# Nanobody substitutions against the cyclin-dependent kinases regulatory subunit

Target, the eukaryotic cyclin-dependent kinases regulatory subunit: MPSQQIQYSEKYYDDTYEYRHVILPPDIAKLLPKNRLLSEAEWRGLGVQQSRGWVHYAIHRPEPNILLFRRPKQTDTQQTQNNIVSKQQQSQEQRPVDVLP

Starting nanobody: QVQLQESGGGLVQAGGSLRLSCAASGTILKDYKVGWYRQAPGKERELVAGILPLGIRLYADSVKSRFTISRDNAKNTVYLQMNSLKPEDTAVYYCAAQRLSSLNYRYWGQGTQVTVSS

The predicted pose of the binder on its target:
Amino acid sequence: MPSQQIQYSEKYYDDTYEYRHVILPPDIAKLLPKNRLLSEAEWRGLGVQQSRGWVHYAIHRPEPNILLFRRPKQTDTQQTQNNIVSKQQQSQEQRPVDVLP
Amino acid sequence: QVQLQESGGGLVQAGGSLRLSCAASGTILKDYKVGWYRQAPGKERELVAGILPLGIRLYADSVKSRFTISRDNAKNTVYLQMNSLKPEDTAVYYCAAQRLSSLNYRYWGQGTQVTVSS
Repeated sequence: MPSQQIQYSEKYYDDTYEYRHVILPPDIAKLLPKNRLLSEAEWRGLGVQQSRGWVHYAIHRPEPNILLFRRPKQTDTQQTQNNIVSKQQQSQEQRPVDVLP
Repeated sequence: QVQLQESGGGLVQAGGSLRLSCAASGTILKDYKVGWYRQAPGKERELVAGILPLGIRLYADSVKSRFTISRDNAKNTVYLQMNSLKPEDTAVYYCAAQRLSSLNYRYWGQGTQVTVSS
């Protein structure tokens, strides 16, 4: 069959969450359960490859081949652990910068 | 065919406010990602604000807290409320829209001029 790839959006952010959506090709999208959110095991089983922490949080009904993901944002105030021996923690700026034509 | 019409631009003093409107025909904007872009003379077009299906709102850092994007589904219209305007906000503002399944914006308005005097 011709290769049709899973497409990944750039990440985008509000004050609370980091977001991404995934565009499934038709041959994968027909395997989706109707009208329910997927577990991590389920969307990994479809071939979606992304780091941990992503939650399939909503359904875009006009285009059900879209998987909508979000995860909590990491803040620049990096006091997640009281670790005296901590290595350099580097803040990463990740902003929704370019959803461009 | 989708068509977008911007309005609400004009001349305003620094510190003032304007509201831009992007009215659509040929589709229902609530199902689209909609972005406001601006282009100043001699500069590349840049994203200012966006609104996605399900209501997620995005802002460029330069306008965060001053600009608010919103949508009125009954009027099929997206708005950009621009407060605390600065001379640096002077540009032509464009409305753009696309389905979430496409990574590129396909539909563009004609643009509306915003001029902020010092």

The site spans target strand residues Y19, H21, I23, I66 and L68, plus loop residues including S9, Y12, Y13, Y57, H60, P62 and E63. The nanobody's three binding loops share it: CDR1 starts at target P62, CDR2 around Y12, and CDR3 around H21 and E63. Numbering runs sequentially along each chain and follows no antibody scheme.

All structures and binding outcomes here are computed predictions, not laboratory measurements. A script chooses the substitutions, and each mutant is compared with the template, the best nanobody so far.

## L to T at position 58

What does a smaller, polar side chain do here in CDR2?

Result: The mutant is expected to be a stronger binder and becomes the template. L58 lies against target Y12, whereas T58 meets Y13 as the nanobody shifts. The shorter side chain may let the loop settle more comfortably.

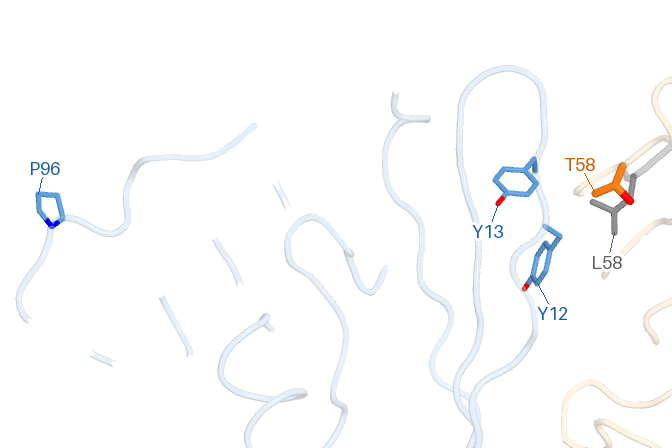
L to T at position 58, with the old side chain gray, the new one orange, and target Y12, Y13 and P96 blue. Only one of the repeated predictions is pictured each time, with dashes for its possible hydrogen bonds; the text counts only contacts that most of the models share.

## T to H at position 58, L to M at position 103

How does a ring in CDR2 combine with a flexible chain in CDR3?

Result: A weaker binder is expected, so the template stays. The pose changes, and H58 contacts target Y12 instead of Y13. L103 reaches target Q7, S9 and I23, but M103 keeps only Q7. Losing nonpolar contact with I23 could matter, though either substitution may be responsible.

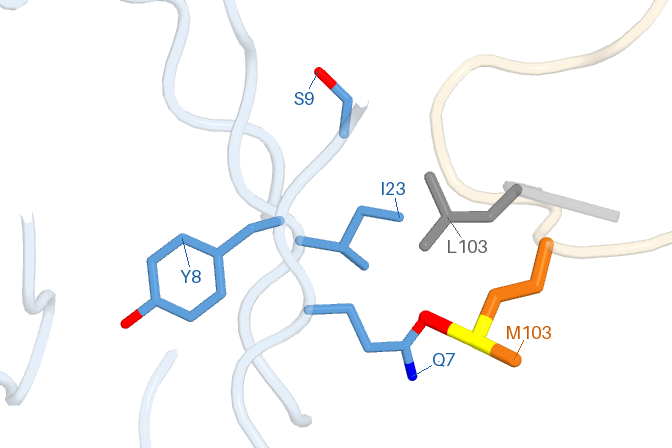
L to M at position 103, with target Q7, Y8, S9 and I23.

## D to Y at position 31, K to R at position 33

What if CDR1 trades an acid for a ring and one base for another?

Result: This pair is expected to make a stronger binder, and both substitutions carry forward. Y31 rests on target P62, as D31 does, and neither residue at 33 holds a lasting target contact. The nanobody repositions, but the contacts do not explain the gain.

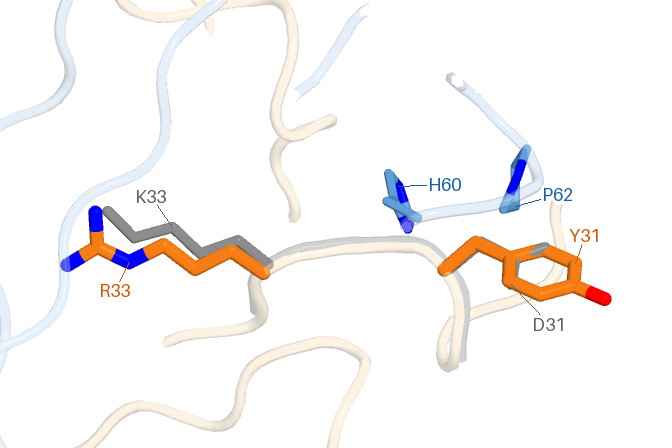
D to Y at position 31 and K to R at position 33, with target H60 and P62.

## S to L at position 101

How does a larger, nonpolar residue fare here in CDR3?

Result: The prediction is a much weaker binder, and S101 stays. Serine hydrogen-bonds to target E63, while leucine bonds to it through the backbone and presses against E63 and I66. The pose shifts, and binder L100 loses its backbone bond to E63 and its contact with I66. The added bulk seems to displace its neighbour.

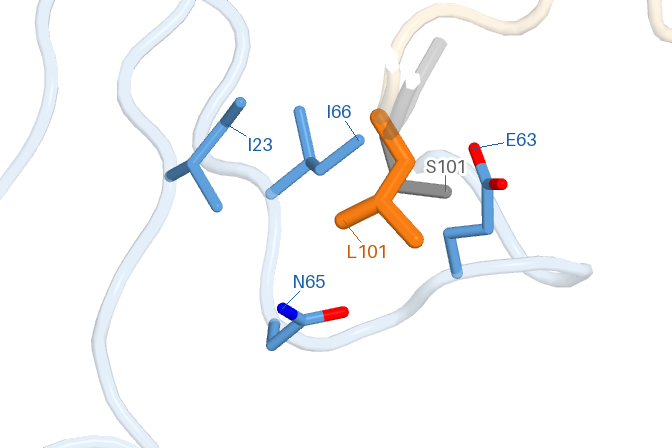
S to L at position 101, with target I23, E63, N65 and I66.

## Y to W at position 31

Does a larger ring in CDR1 change anything?

Result: Expected binding is about the same, so Y31 remains. Tryptophan keeps tyrosine's contact with target P62 and adds H60, but covering more surface here brings no evident benefit.

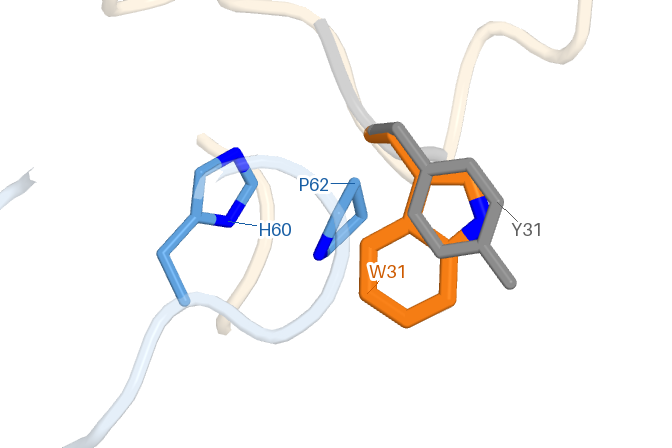
Y to W at position 31, with target H60 and P62.

## R to G at position 57, S to D at position 101

What follows when CDR2 loses a positive charge and CDR3 gains a negative one?

Result: The mutant is expected to be a far weaker binder and is dropped. In the template, R57 grazes target Y13 and D14, and S101 hydrogen-bonds to E63. The mutant cannot be placed reliably, so its contacts are unknown. Repulsion between D101 and target E63 is plausible, as is glycine loosening CDR2.

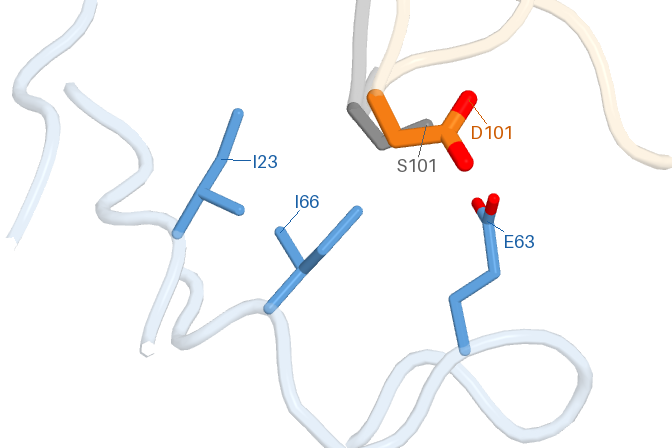
S to D at position 101, with target I23, E63 and I66.

## I to L at position 56

Does moving a side-chain branch matter in CDR2?

Result: A much weaker binder is predicted, and the template keeps I56. Both residues contact target Y12 and Y19, but leucine also meets D14 in an altered pose. Isoleucine, branched nearer the backbone, may fit the two tyrosines better without pushing a nonpolar group against an acid.

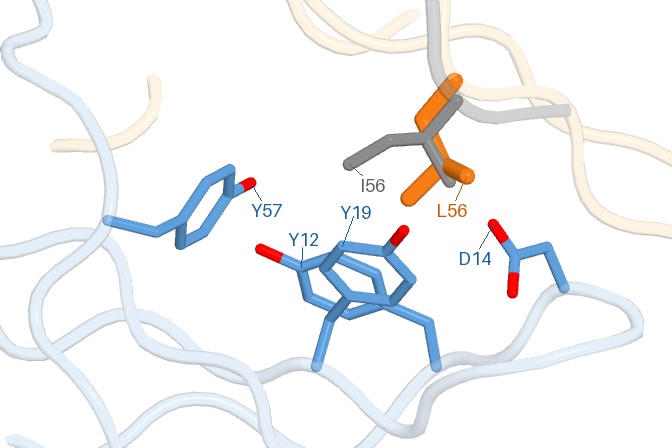
I to L at position 56, with target Y12, D14, Y19 and Y57.

## Y to L at position 32, L to Y at position 52

What happens when CDR1 gives up a ring and CDR2 acquires one?

Result: Together they are expected to give a stronger binder, which becomes the template. Position 32 has no consistent target contact before or after, and position 52 stays against target Y12. Ring-to-ring packing may suit Y12, although an indirect effect of L32 cannot be excluded.

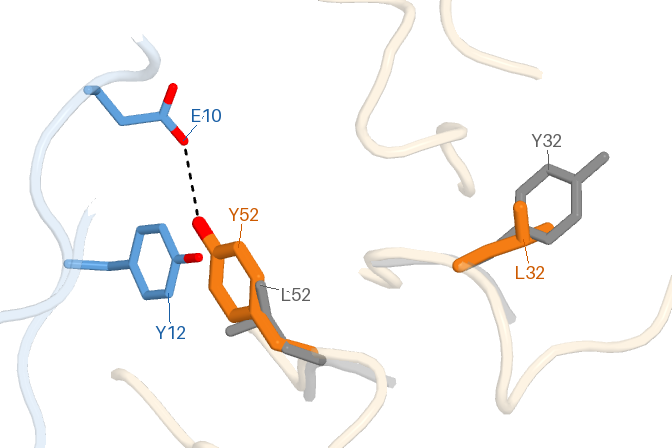
L to Y at position 52 and Y to L at position 32, with target E10 and Y12.

## Y to D at position 31

What does restoring the original aspartate in CDR1 do?

Result: Predicted binding is essentially unchanged, and the template stands. D31 still touches target P62, while binder L54 loses contact with target Y57. The ring at 31 appears dispensable in this template, a reason not to credit it alone for the earlier paired gain.

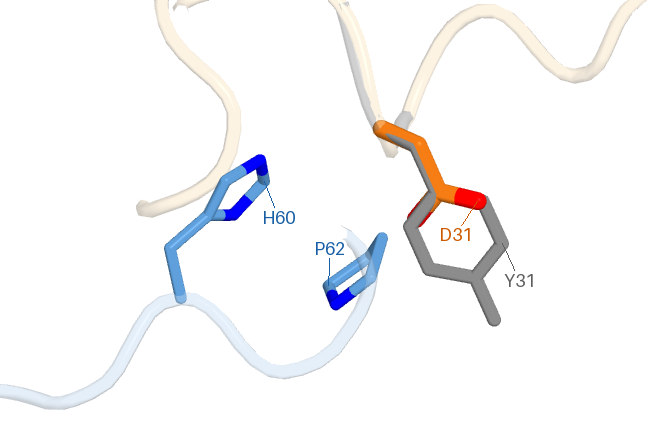
Y to D at position 31, with target H60 and P62 and the old binder overlaid on the new pose.

## Y to R at position 31, L to Q at position 100

How do a charge in CDR1 and an amide in CDR3 fare together?

Result: The expectation is a far weaker binder, so neither is kept. R31 leaves target P62 and only brushes H60 and E63. Q100 retains leucine's backbone hydrogen bonds to target H21 and E63 and its packing against H21, but loses H60 and I66. The pose moves, and binder L54 parts from target Y57. A polar amide probably replaces leucine poorly, though R31 may contribute.

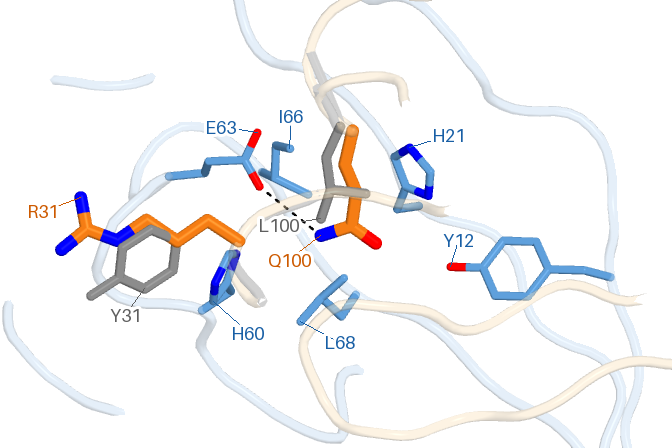
L to Q at position 100 and Y to R at position 31, with target H21, H60, E63 and I66 and the old binder overlaid on the new pose.

## Y to M at position 52, T to N at position 58

What do a flexible chain and an amide bring to CDR2?

Result: This mutant is expected to be a weaker binder and is set aside. M52 still lies against target Y12, while N58 loses threonine's faint contacts with Y12 and Y13. The cost could come from the missing ring, those light contacts, or both.

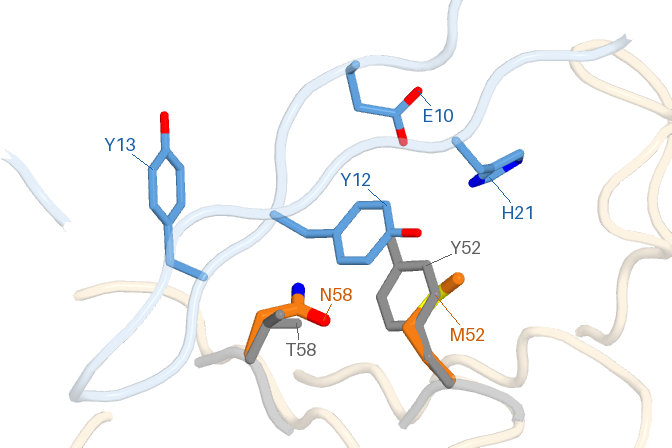
Y to M at position 52 and T to N at position 58, with target Y12 and Y13.

## P to A at position 53, L to A at position 100

What is the effect of alanine in both CDR2 and CDR3?

Result: A much weaker binder is expected, leaving the template unchanged. P53 and L100 both sit against target H60, whereas A53 hardly reaches it and A100 loses it. A100 keeps both backbone bonds and contact with target H21 and I66, and binder R33 now meets H21. Reduced packing around H60 is a likely cause, with each substitution's share unknown.

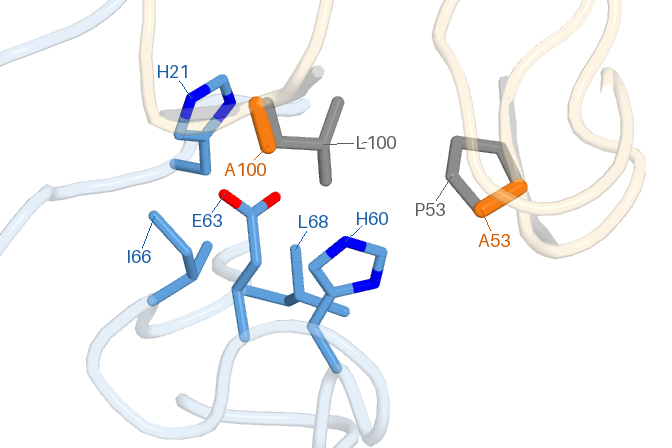
L to A at position 100 and P to A at position 53, with target H21, H60, E63 and I66.

## R to F at position 33, S to G at position 101

How does a ring in CDR1 pair with glycine in CDR3?

Result: The mutant is expected to bind about as well as the template, which stays. Neither residue at 33 engages the target steadily. Glycine lacks serine's hydroxyl but hydrogen-bonds to target E63 through its backbone, suggesting that small size matters more at 101 than the hydroxyl does.

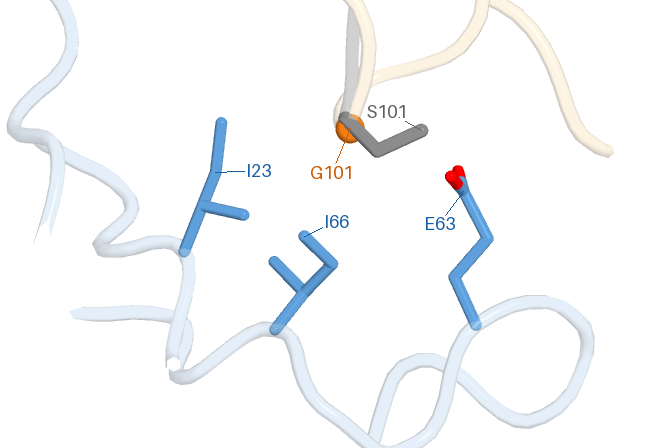
S to G at position 101, with target I23, E63 and I66.

## Y to F at position 52

Does this CDR2 tyrosine need its hydroxyl?

Result: Little change in binding is predicted, and Y52 is retained. Phenylalanine also rests against target Y12, despite a shift in pose, so the ring alone appears sufficient.

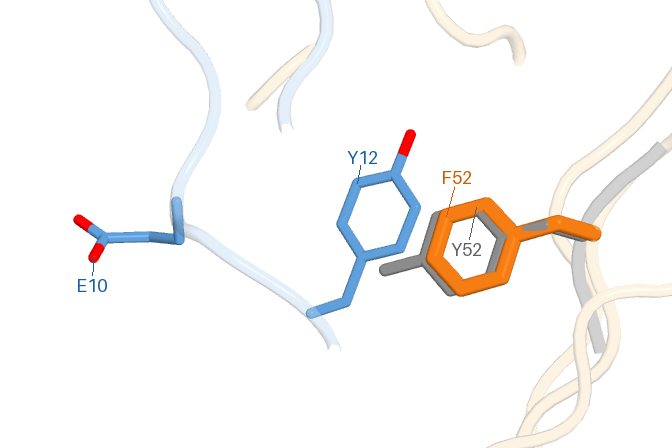
Y to F at position 52, with target E10 and Y12.

## Y to L at position 52, L to T at position 100

What if leucine returns to CDR2 while CDR3 takes a threonine?

Result: The pair is expected to yield a far weaker binder and is discarded. Template Y52 contacts target Y12, and L100 contacts H21, H60, E63 and I66, but no dependable pose emerges for the mutant. Since earlier templates accommodate L52, the short, polar T100 is the likelier cause, though it is not tested alone.

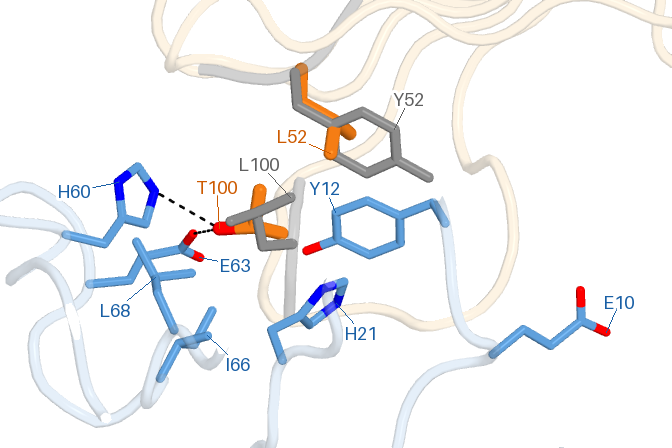
L to T at position 100 and Y to L at position 52, with target Y12, H21, H60 and I66.

## P to E at position 53

How does a flexible acid compare with proline in CDR2?

Result: A weaker binder is predicted, so P53 stays. Glutamate gives up proline's contact with target H60, hydrogen-bonds to Y12, and lies against Y12 and L68. Binder L100 also loses its backbone bond to target E63. The new contacts apparently fail to repay these losses.

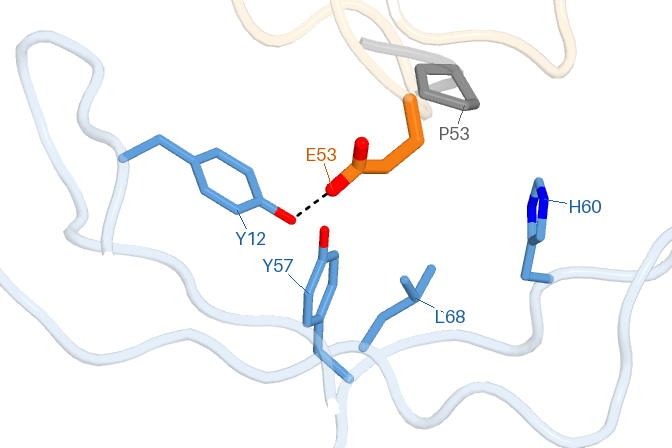
P to E at position 53, with target Y12, Y57, H60 and L68.

## The final design and what the target favors

The best design is the template formed by Y to L at position 32 and L to Y at position 52, which also carries Y31, R33 and T58. It is expected to be a much stronger binder than the starting nanobody, and its interface is predicted with confidence.

Final nanobody: QVQLQESGGGLVQAGGSLRLSCAASGTILKYLRVGWYRQAPGKERELVAGIYPLGIRTYADSVKSRFTISRDNAKNTVYLQMNSLKPEDTAVYYCAAQRLSSLNYRYWGQGTQVTVSS

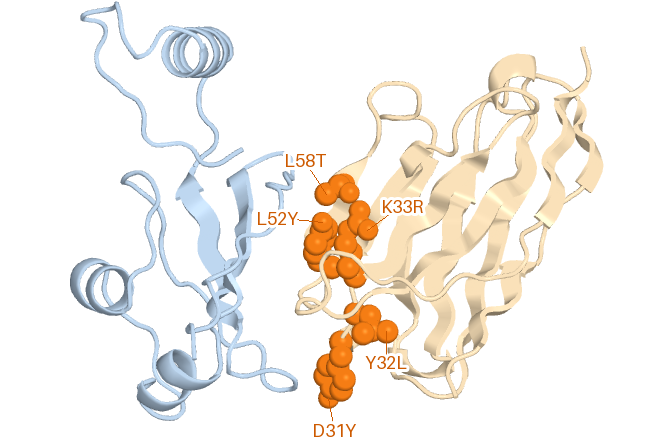
The whole final complex, with the target pale blue, the binder pale orange, and side chains that differ from the start as orange spheres.

In CDR3, the predictions favor leucine at 100, with its side chain against target H21, H60 and I66 and its backbone bonded to H21 and E63. Every mutant with a shorter or polar residue there is predicted to bind far more weakly, although each carries a second substitution. Beside target E63, position 101 appears to need a small, uncharged residue such as serine, so bulk and probably negative charge are best avoided. L103 extends the interface to target S9 and I23.

In CDR2, the predictions favor isoleucine over leucine at 56, against target Y12 and Y19, and proline at 53, against H60. An aromatic ring at 52, tyrosine or phenylalanine, seems to suit target Y12, while binder L54 contacts Y57. Threonine is preferred to leucine at 58, despite its light final contacts.

CDR1 looks more tolerant, with tyrosine, tryptophan and aspartate at 31 faring alike beside target P62. Overall, the predictions favor preserving the nonpolar fit around target Y12 and H60 and the hydrogen bonds to H21 and E63 over adding contacts that disturb them.